# Designing a minibinder for an S24 family peptidase

The target is an S24 family peptidase from a Gammaproteobacteria bacterium, and the sequence used may be a single domain of it.

Target sequence: MDGCANNEPYALQVTDSSMEPEFPKGCVIISEPNGVLENGCYVIGSDGGELVFRQLLIDDRGWRLHALQGDHADIPIDGPEAIRGRVVQRAGKSRKDRKAYL

The site covers several target strands, including Tyr10 to Gln13 and Leu51 to Phe53, and a basic stretch from Lys93 to Arg98. The 87-residue binder meets it with an N-terminal loop and helix 3.

Starting binder: GPNIEVLNKEDLLNLIIEEIYKVNEAGISEKDKKELLEEALELLKKLEKIFGEDNDEADLKAEFVRLIKEFLKFQDKVEDVIEEYKQ

The two are predicted to dock like this:
Amino acid sequence: MDGCANNEPYALQVTDSSMEPEFPKGCVIISEPNGVLENGCYVIGSDGGELVFRQLLIDDRGWRLHALQGDHADIPIDGPEAIRGRVVQRAGKSRKDRKAYL
Amino acid sequence: GPNIEVLNKEDLLNLIIEEIYKVNEAGISEKDKKELLEEALELLKKLEKIFGEDNDEADLKAEFVRLIKEFLKFQDKVEDVIEEYKQ
């Protein structure tokens, strides 16, 4: 019985500046459980049992969770089992803040 | 530490209430206000229904996310209507 990721959609609020400028603090993001995982997509991952929001990087160093602000160390992960969902939408206070991610 | 918080029932309730106040304060016709407030009421009814039913946890979360998306579309509609009166 593998500890499968909890594959469910999420609606979340971003609470810090770690993903600025693309995801301003306070914005709402929507994640979906069944998205294709590829280098550069945005994900909800698990780190030590806690949900975190990061950019997924996949290259010859492996898989890692990357904050867009450079003062956060990358979190190495073993593969897709650490991913809880792919971010598909950003929303803010106005329509101009709305963006879809593939 | 975590940089996200999962939105819950109270968060969406508060967002809908904030949007209701925005509509009530807007410089738009009474007909448009009534129409938008009726839509907000429908969102509140859906929110109550989701959490008032005996659903399993996965179905509840999926339905709640759908309702969040519906609220975001409603928020866009409110903005569009208000912007029309600024012409």

All structures and binding outcomes here are computed predictions, with no assay behind them. Mutations are always in the binder, and each variant is built from and compared with the parent, the best design so far.

## The N-terminal loop and helix 3

Problem: Is predicted binding gained or reduced with E5H and E18S?

Solution: Gained. His5 keeps the backbone hydrogen bond to target Gln13 but gives up packing on target Thr15. Position 18 has no steady contact before or after, while binder Glu79 gains a hydrogen bond to target Ser94. These contacts leave the gain largely unexplained. This variant becomes the parent.

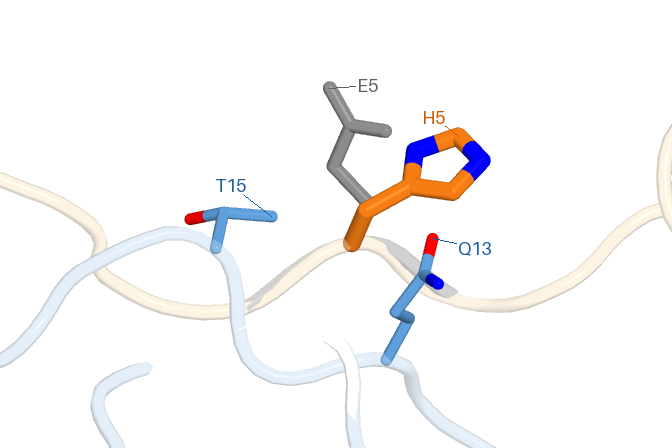
E5H beside target Gln13 and Thr15, with the old side chain gray, the new one orange and target residues blue. Dashes in these pictures mark polar contacts in a single prediction; the discussion ignores those that don't recur across predictions.

Problem: Gain, loss or no change in modelled binding from L7F, I68Y, D76E and E79L?

Solution: A large loss. Phe7 trades target Leu12 for Gln13, and Tyr68 rests on target Val28 and Ala91 instead of Ala11. Glu76 still pairs with target arginine, but Leu79 cannot replace glutamate's hydrogen bonds to target Ser94 and Arg95. Extra bulk and lost polar contacts may both contribute.

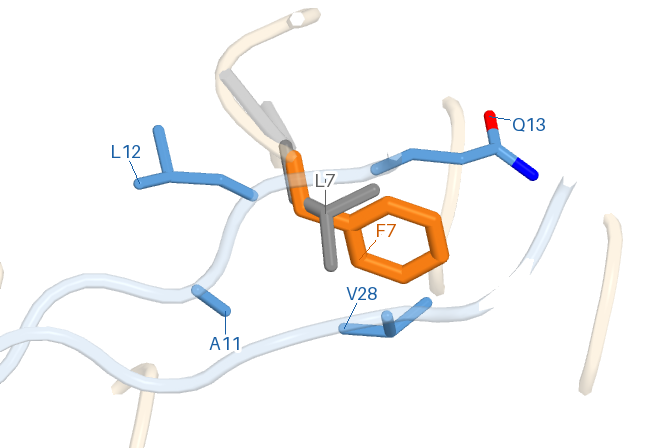
L7F with target Ala11, Leu12, Gln13 and Val28.

Problem: Could you advise whether N3E and V6A are predicted to weaken or strengthen the binder's grip?

Solution: They weaken it greatly, and the model cannot place the binder reliably. In the parent, Asn3 hydrogen-bonds to target Thr15, Ser18 and the Phe53 backbone, while Val6 lies against target Tyr10. Glutamate lacks asparagine's side-chain donor and alanine offers less surface, so either could loosen the loop.

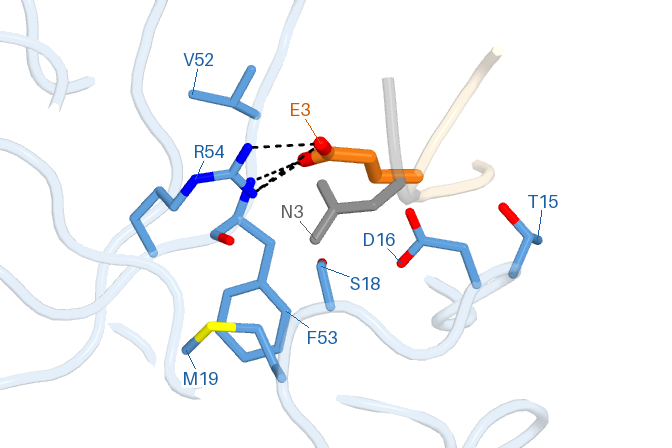
N3E with target Thr15, Asp16, Ser18 and Phe53.

Problem: Might the variant with V6T, Q75E, D76N and D80E be expected to bind more poorly?

Solution: Yes, much poorer binding is expected. Thr6 loses target Tyr10, and Glu75 loses a faint contact with target Gly92. Neutral Asn76 and longer Glu80 drop the salt bridges to target Arg98 and Arg95, respectively, which suggests that both charge and reach matter here.

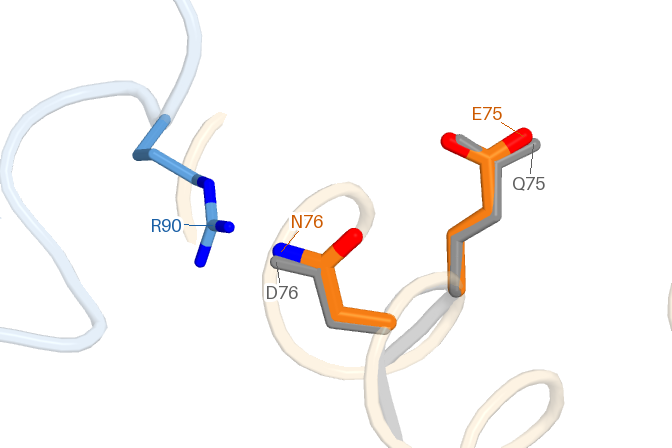
D76N and Q75E near target Arg90, with the old binder laid onto the new pose.

## The loop along the target's strands

Problem: Does the modelled binder hold the target better with N3Y and I4M?

Solution: No, worse. Tyr3 keeps the backbone bonds to target Thr15 but loses the hydrogen bonds to target Ser18 and Phe53. Met4 retains target Leu12 and Phe53 while losing Ile44, Leu51 and Val52. Flexible methionine may fit this hydrophobic patch less snugly than isoleucine.

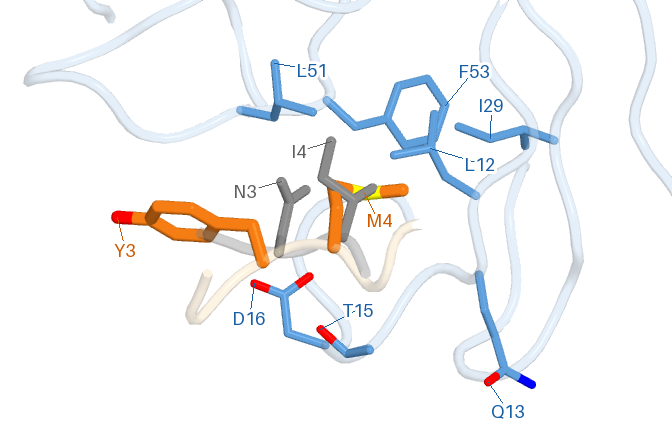
I4M and N3Y with target Leu12, Thr15, Leu51 and Phe53.

Problem: Does the variant with N3R and D76Y show enhanced predicted affinity over the parent?

Solution: No, diminished. Arg3 exchanges most of asparagine's hydrogen bonds for a salt bridge with target Asp47, but sits near the like charge of target Arg54. Tyr76 lies against target Ser94, Arg95 and Arg98, without aspartate's salt bridge. Both changes plausibly worsen the charge match.

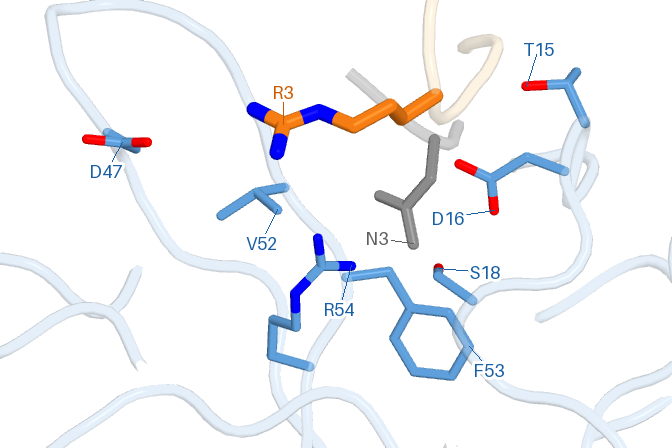
N3R with target Thr15, Ser18, Asp47 and Arg54.

Problem: Is computed binding gained or reduced with P2E, N3Q, L7A and L72K?

Solution: Sharply reduced. Glu2 adds a hydrogen bond to target Thr15, and Gln3 preserves asparagine's bonds. Ala7 keeps leucine's partners with less surface, while binder Ile4 loses target Val52 and Phe53. Lys72 brings positive charge close to target Arg90. Thinner packing and repulsion may outweigh the added bonds.

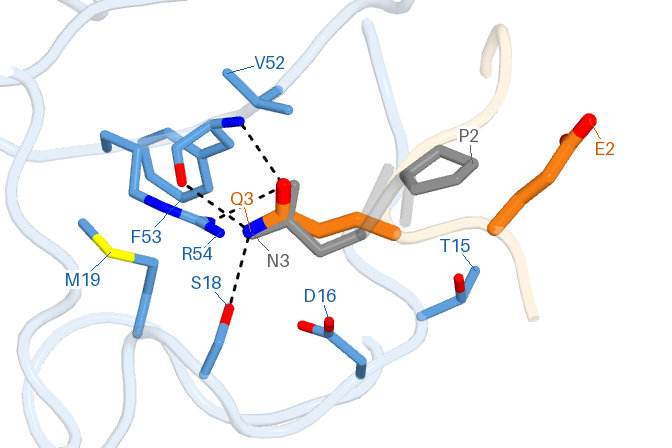
N3Q and P2E with target Thr15, Ser18, Phe53 and Arg54.

Problem: Gain, loss or no change in predicted binding from I4Q, V6A, K61R and V65K?

Solution: A large loss, with no trustworthy complex. In the parent, Ile4 covers the hydrophobic patch around target Leu12, and Val6 and Val65 both touch target Tyr10. Polar or smaller replacements probably suit these surfaces poorly. Arg61 keeps the charge with which Lys61 pairs with target Glu8.

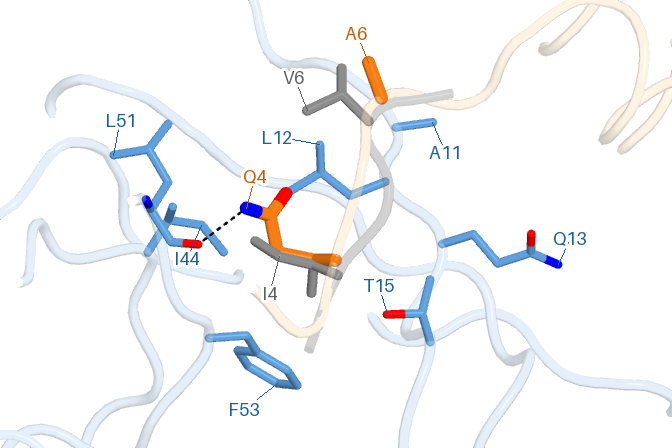
I4Q and V6A with target Leu12, Ile44, Leu51 and Phe53.

Problem: Could you say whether L7F and E79F weaken or strengthen the modelled grip?

Solution: They weaken it greatly. Phe7 keeps leucine's contacts, but Phe79 loses target Ser94 and Arg95, and binder Ile68 leaves target Ala11. As with the earlier L7F variant, Glu79 is also replaced, so neither mutation can be blamed alone.

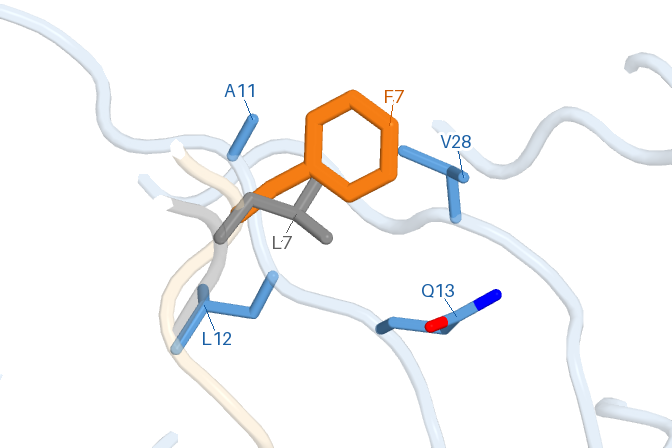
L7F with target Ala11, Leu12, Gln13 and Val28.

Problem: Might the variant with I4P, V6L, L36F and I68L be expected to bind more poorly?

Solution: No; it is predicted to bind better. Pro4 keeps target Leu12, Val52 and Phe53, Leu6 reaches target Leu12 as well as Tyr10, and Leu68 shifts from target Ala11 to Ile30. Position 36, in helix 2, stays out of the interface. Binder Asn3 loses most of its hydrogen bonds, so those appear dispensable here. A stiffer loop and redistributed packing may explain the gain, though no mutation is isolated. All four carry into the new parent.

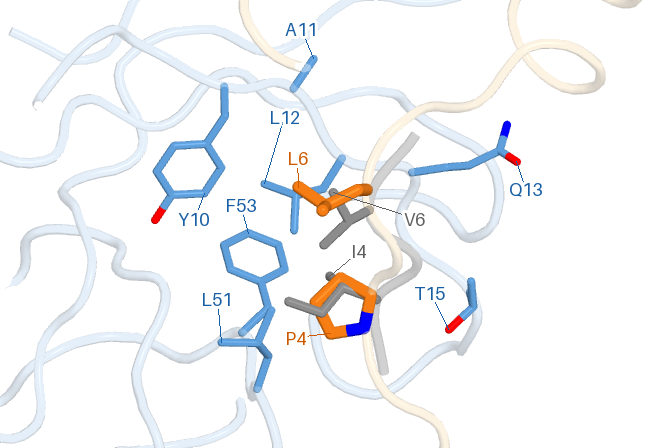
I4P and V6L with target Tyr10, Leu12, Leu51 and Phe53.

## The loop and the helices facing the basic stretch

Problem: Is the binder predicted to bind better with L7S, K61M, L72V and E79Y?

Solution: No, far worse, and its placement becomes uncertain. The parent's Leu7 touches target Ala11 and Val28, Lys61 touches target Tyr10, Leu72 touches target Ala91 and Arg98, and Glu79 pairs with target Arg95. Shrinking both leucines and removing the acid probably undermines several anchors together.

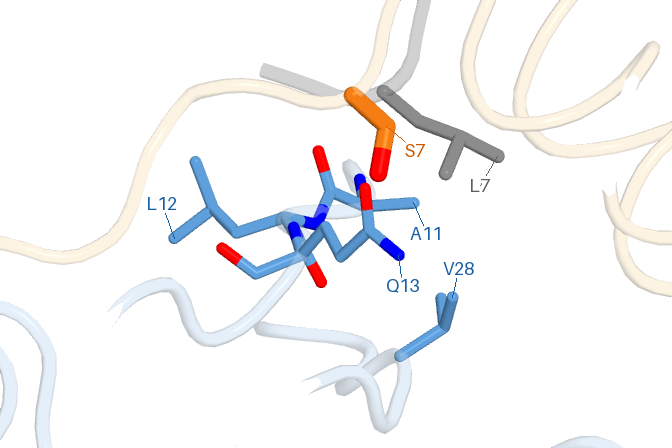
L7S with target Ala11, Leu12, Gln13 and Val28.

Problem: Does the variant with G1N, L15Q, K22S and K69F show enhanced computed affinity?

Solution: No, greatly diminished, with no dependable docking. In the parent's helix 1, Leu15 lies against target Lys93 and Lys22 hydrogen-bonds to its backbone. Polar glutamine and short serine may give up that support. Binder Gly1 and Lys69 have little or no contact to lose.

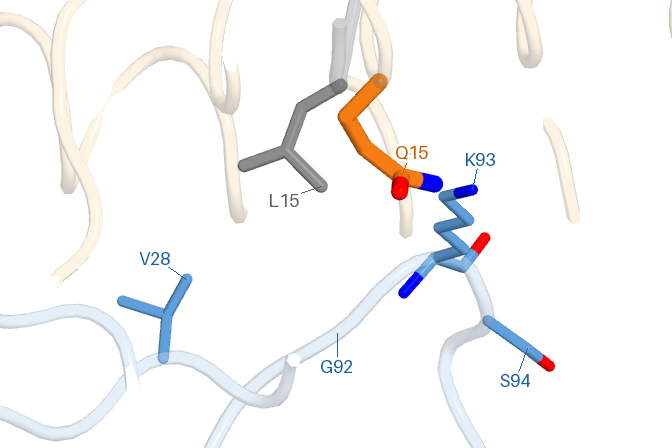
L15Q with target Val28, Gly92, Lys93 and Ser94, the variant laid onto the parent's pose.

Problem: Is modelled binding gained or reduced with N3Q, L6E, E19S and L72I?

Solution: Much reduced. Gln3 gains hydrogen bonds to target Thr15 and Leu51, but Glu6 loses target Leu12 and Ile72 loses target Ala91. Ser19 gives up a marginal contact with target Lys93, which binder Leu15 also leaves. A charge beside the hydrophobic patch is one plausible cost.

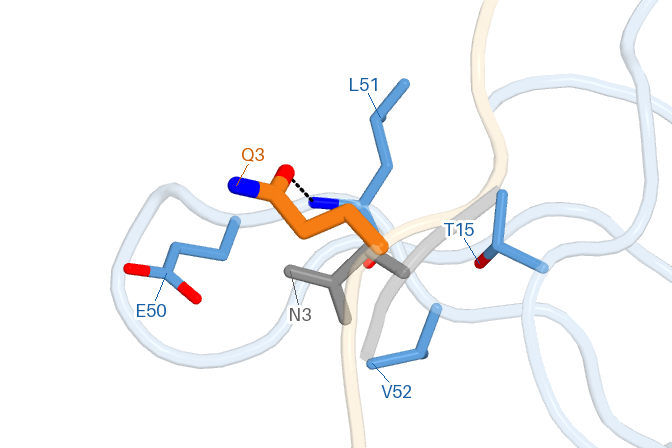
N3Q with target Thr15, Glu50, Leu51 and Val52.

Problem: Gain, loss or no change in predicted binding from N3K, E19Q, A58I and E79R?

Solution: A large loss, and the binder shifts position. Lys3 now makes a backbone bond with target Gln13, while Gln19 and Ile58 have no steady partners. Arg79 abandons target Arg95 for Leu102. Reversing the charge opposite an arginine may drive the shift.

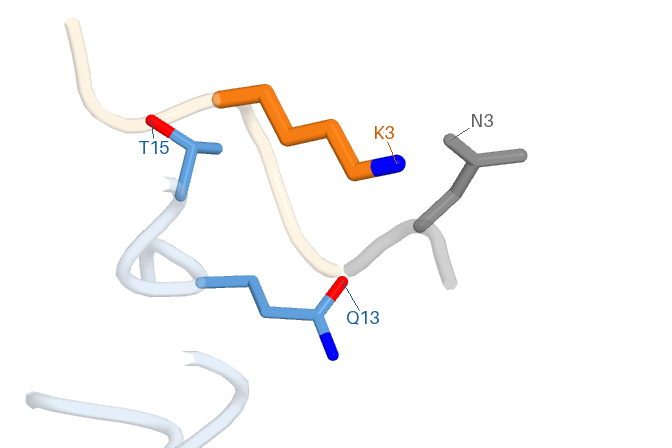
N3K with target Gln13 and Thr15, the old binder laid onto the new pose.

Problem: Could you advise whether H5L, L7F, L68K and D76P weaken or strengthen the predicted grip?

Solution: They weaken it severely, leaving no reliable arrangement. The parent's His5 and Leu7 line the target strand at Gln13 and Ala11, Leu68 covers target Ile30, and Asp76 pairs with target Arg95 and Arg98. Lysine puts charge against a hydrophobic residue, while proline removes the acid and may distort helix 3.

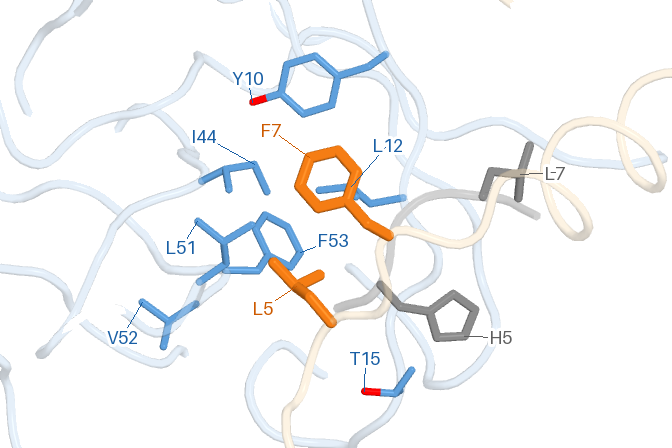
H5L and L7F with target Tyr10, Leu12, Thr15 and Phe53.

## Packing around Tyr10, Ile30 and Ala91 of the target

Problem: Might the variant with N3A, L6F, L7I and L68F be expected to bind more poorly?

Solution: Yes, poorer binding is expected. Ala3 gains a backbone bond to target Thr15, and Ile7 keeps leucine's contacts. Phe6 trades target Leu12 for Leu51, and Phe68 adds target Val28 and Ala91. However, binder Pro4 loses target Phe53 and His5 loses target Thr15, so the rings may displace the loop.

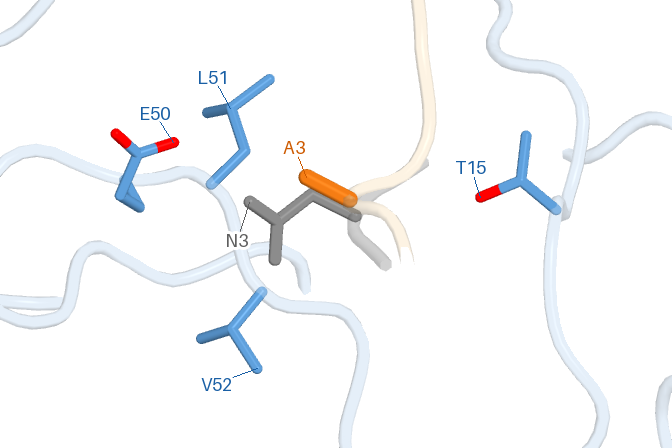
N3A with target Thr15, Glu50, Leu51 and Val52.

Problem: Does the modelled binder bind better with K61H and L72Q?

Solution: No, worse. His61 only grazes target Tyr10, where lysine packs. Gln72 keeps target Arg98 and exchanges packing on target Ala91 for a hydrogen bond to Gln89. Binder Glu79 also loses its salt bridge and hydrogen bond to target Arg95.

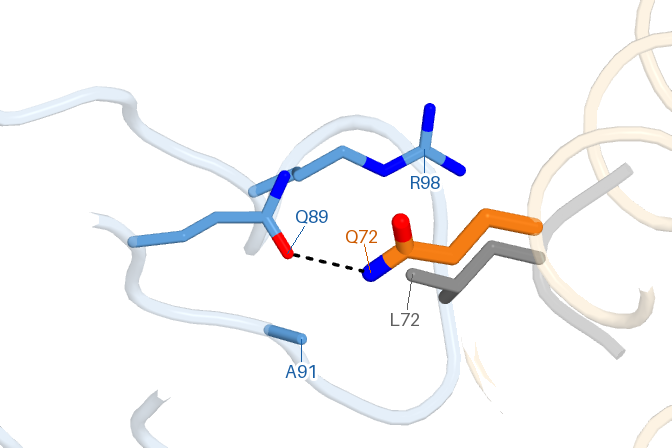
L72Q with target Gln89, Ala91 and Arg98.

Problem: Does the variant with I20V and L72Q show enhanced predicted affinity over the parent?

Solution: No, diminished. Position 20 has no steady target contact either way, and Gln72 again trades target Ala91 for Gln89. This points toward L72Q, whose new hydrogen bond may not repay the lost packing, although an internal effect of I20V remains possible.

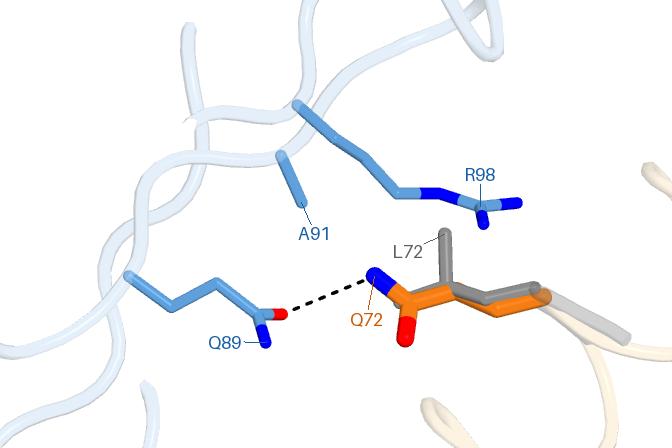
L72Q with target Gln89, Ala91 and Arg98.

Problem: Is predicted binding gained or reduced with V65Y and L72T?

Solution: Neither; it is about the same, and the parent stays. Tyr65 keeps target Tyr10 and replaces Ala11 with Pro9 and Ile30. Thr72 loses target Ala91, binder Leu68 leaves target Ile30, and Glu79 loses its bonds to target Arg95. Tyrosine's broader packing may offset these losses.

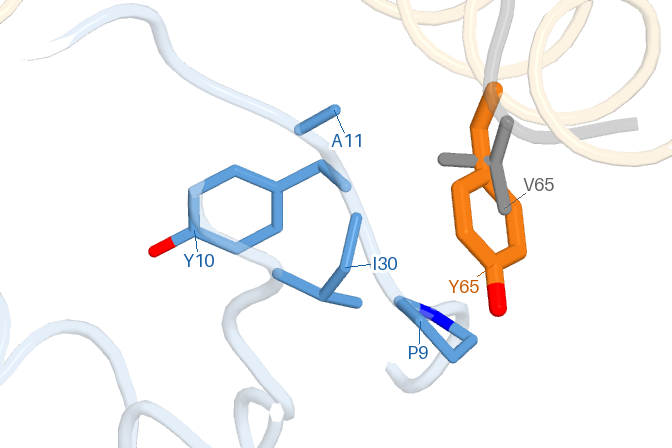
V65Y with target Pro9, Tyr10, Ala11 and Ile30.

## What the target wants

The best design carries I4P, E5H, V6L, E18S, L36F and I68L. It is predicted to bind better than the start, with a confidently modelled interface.

Final binder: GPNPHLLNKEDLLNLIISEIYKVNEAGISEKDKKEFLEEALELLKKLEKIFGEDNDEADLKAEFVRLLKEFLKFQDKVEDVIEEYKQ

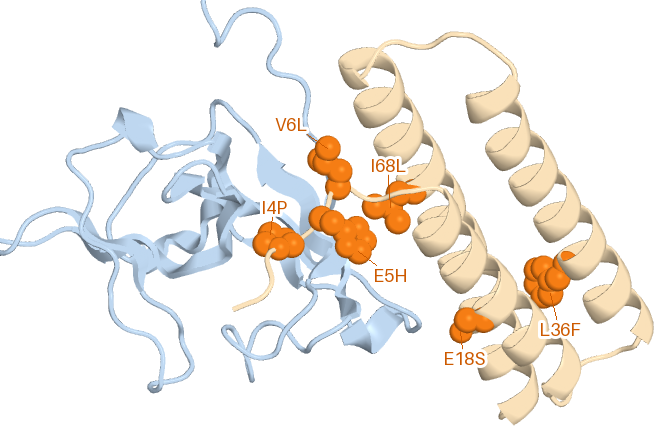
The final complex, with the target pale blue, the binder pale orange and side chains that differ from the start as orange spheres.

The predictions favor a loop whose His5 and Leu7 backbones pair with target Gln13 and Ala11. Compact nonpolar side chains, Pro4, Leu6 and Leu7, cover target Tyr10, Leu12, Val28, Val52 and Phe53. In helix 3, they favor Leu68 against target Ile30 and Leu72 against target Ala91, although threonine at 72 is tolerated alongside Tyr65. Binder Asp76, Glu79 and Asp80 complement target Arg95 and Arg98, while binder Leu15 and Lys22 support target Lys93.

The predictions disfavor small or polar residues at binder positions 6 and 7, aromatic rings at 6, 7 and 68, lost acids at 76 and 79, and added positive charge near the target's arginines. No variant replacing binder Asn3 improves on its parent. Because every variant combines mutations, these preferences are inferences from recurring patterns.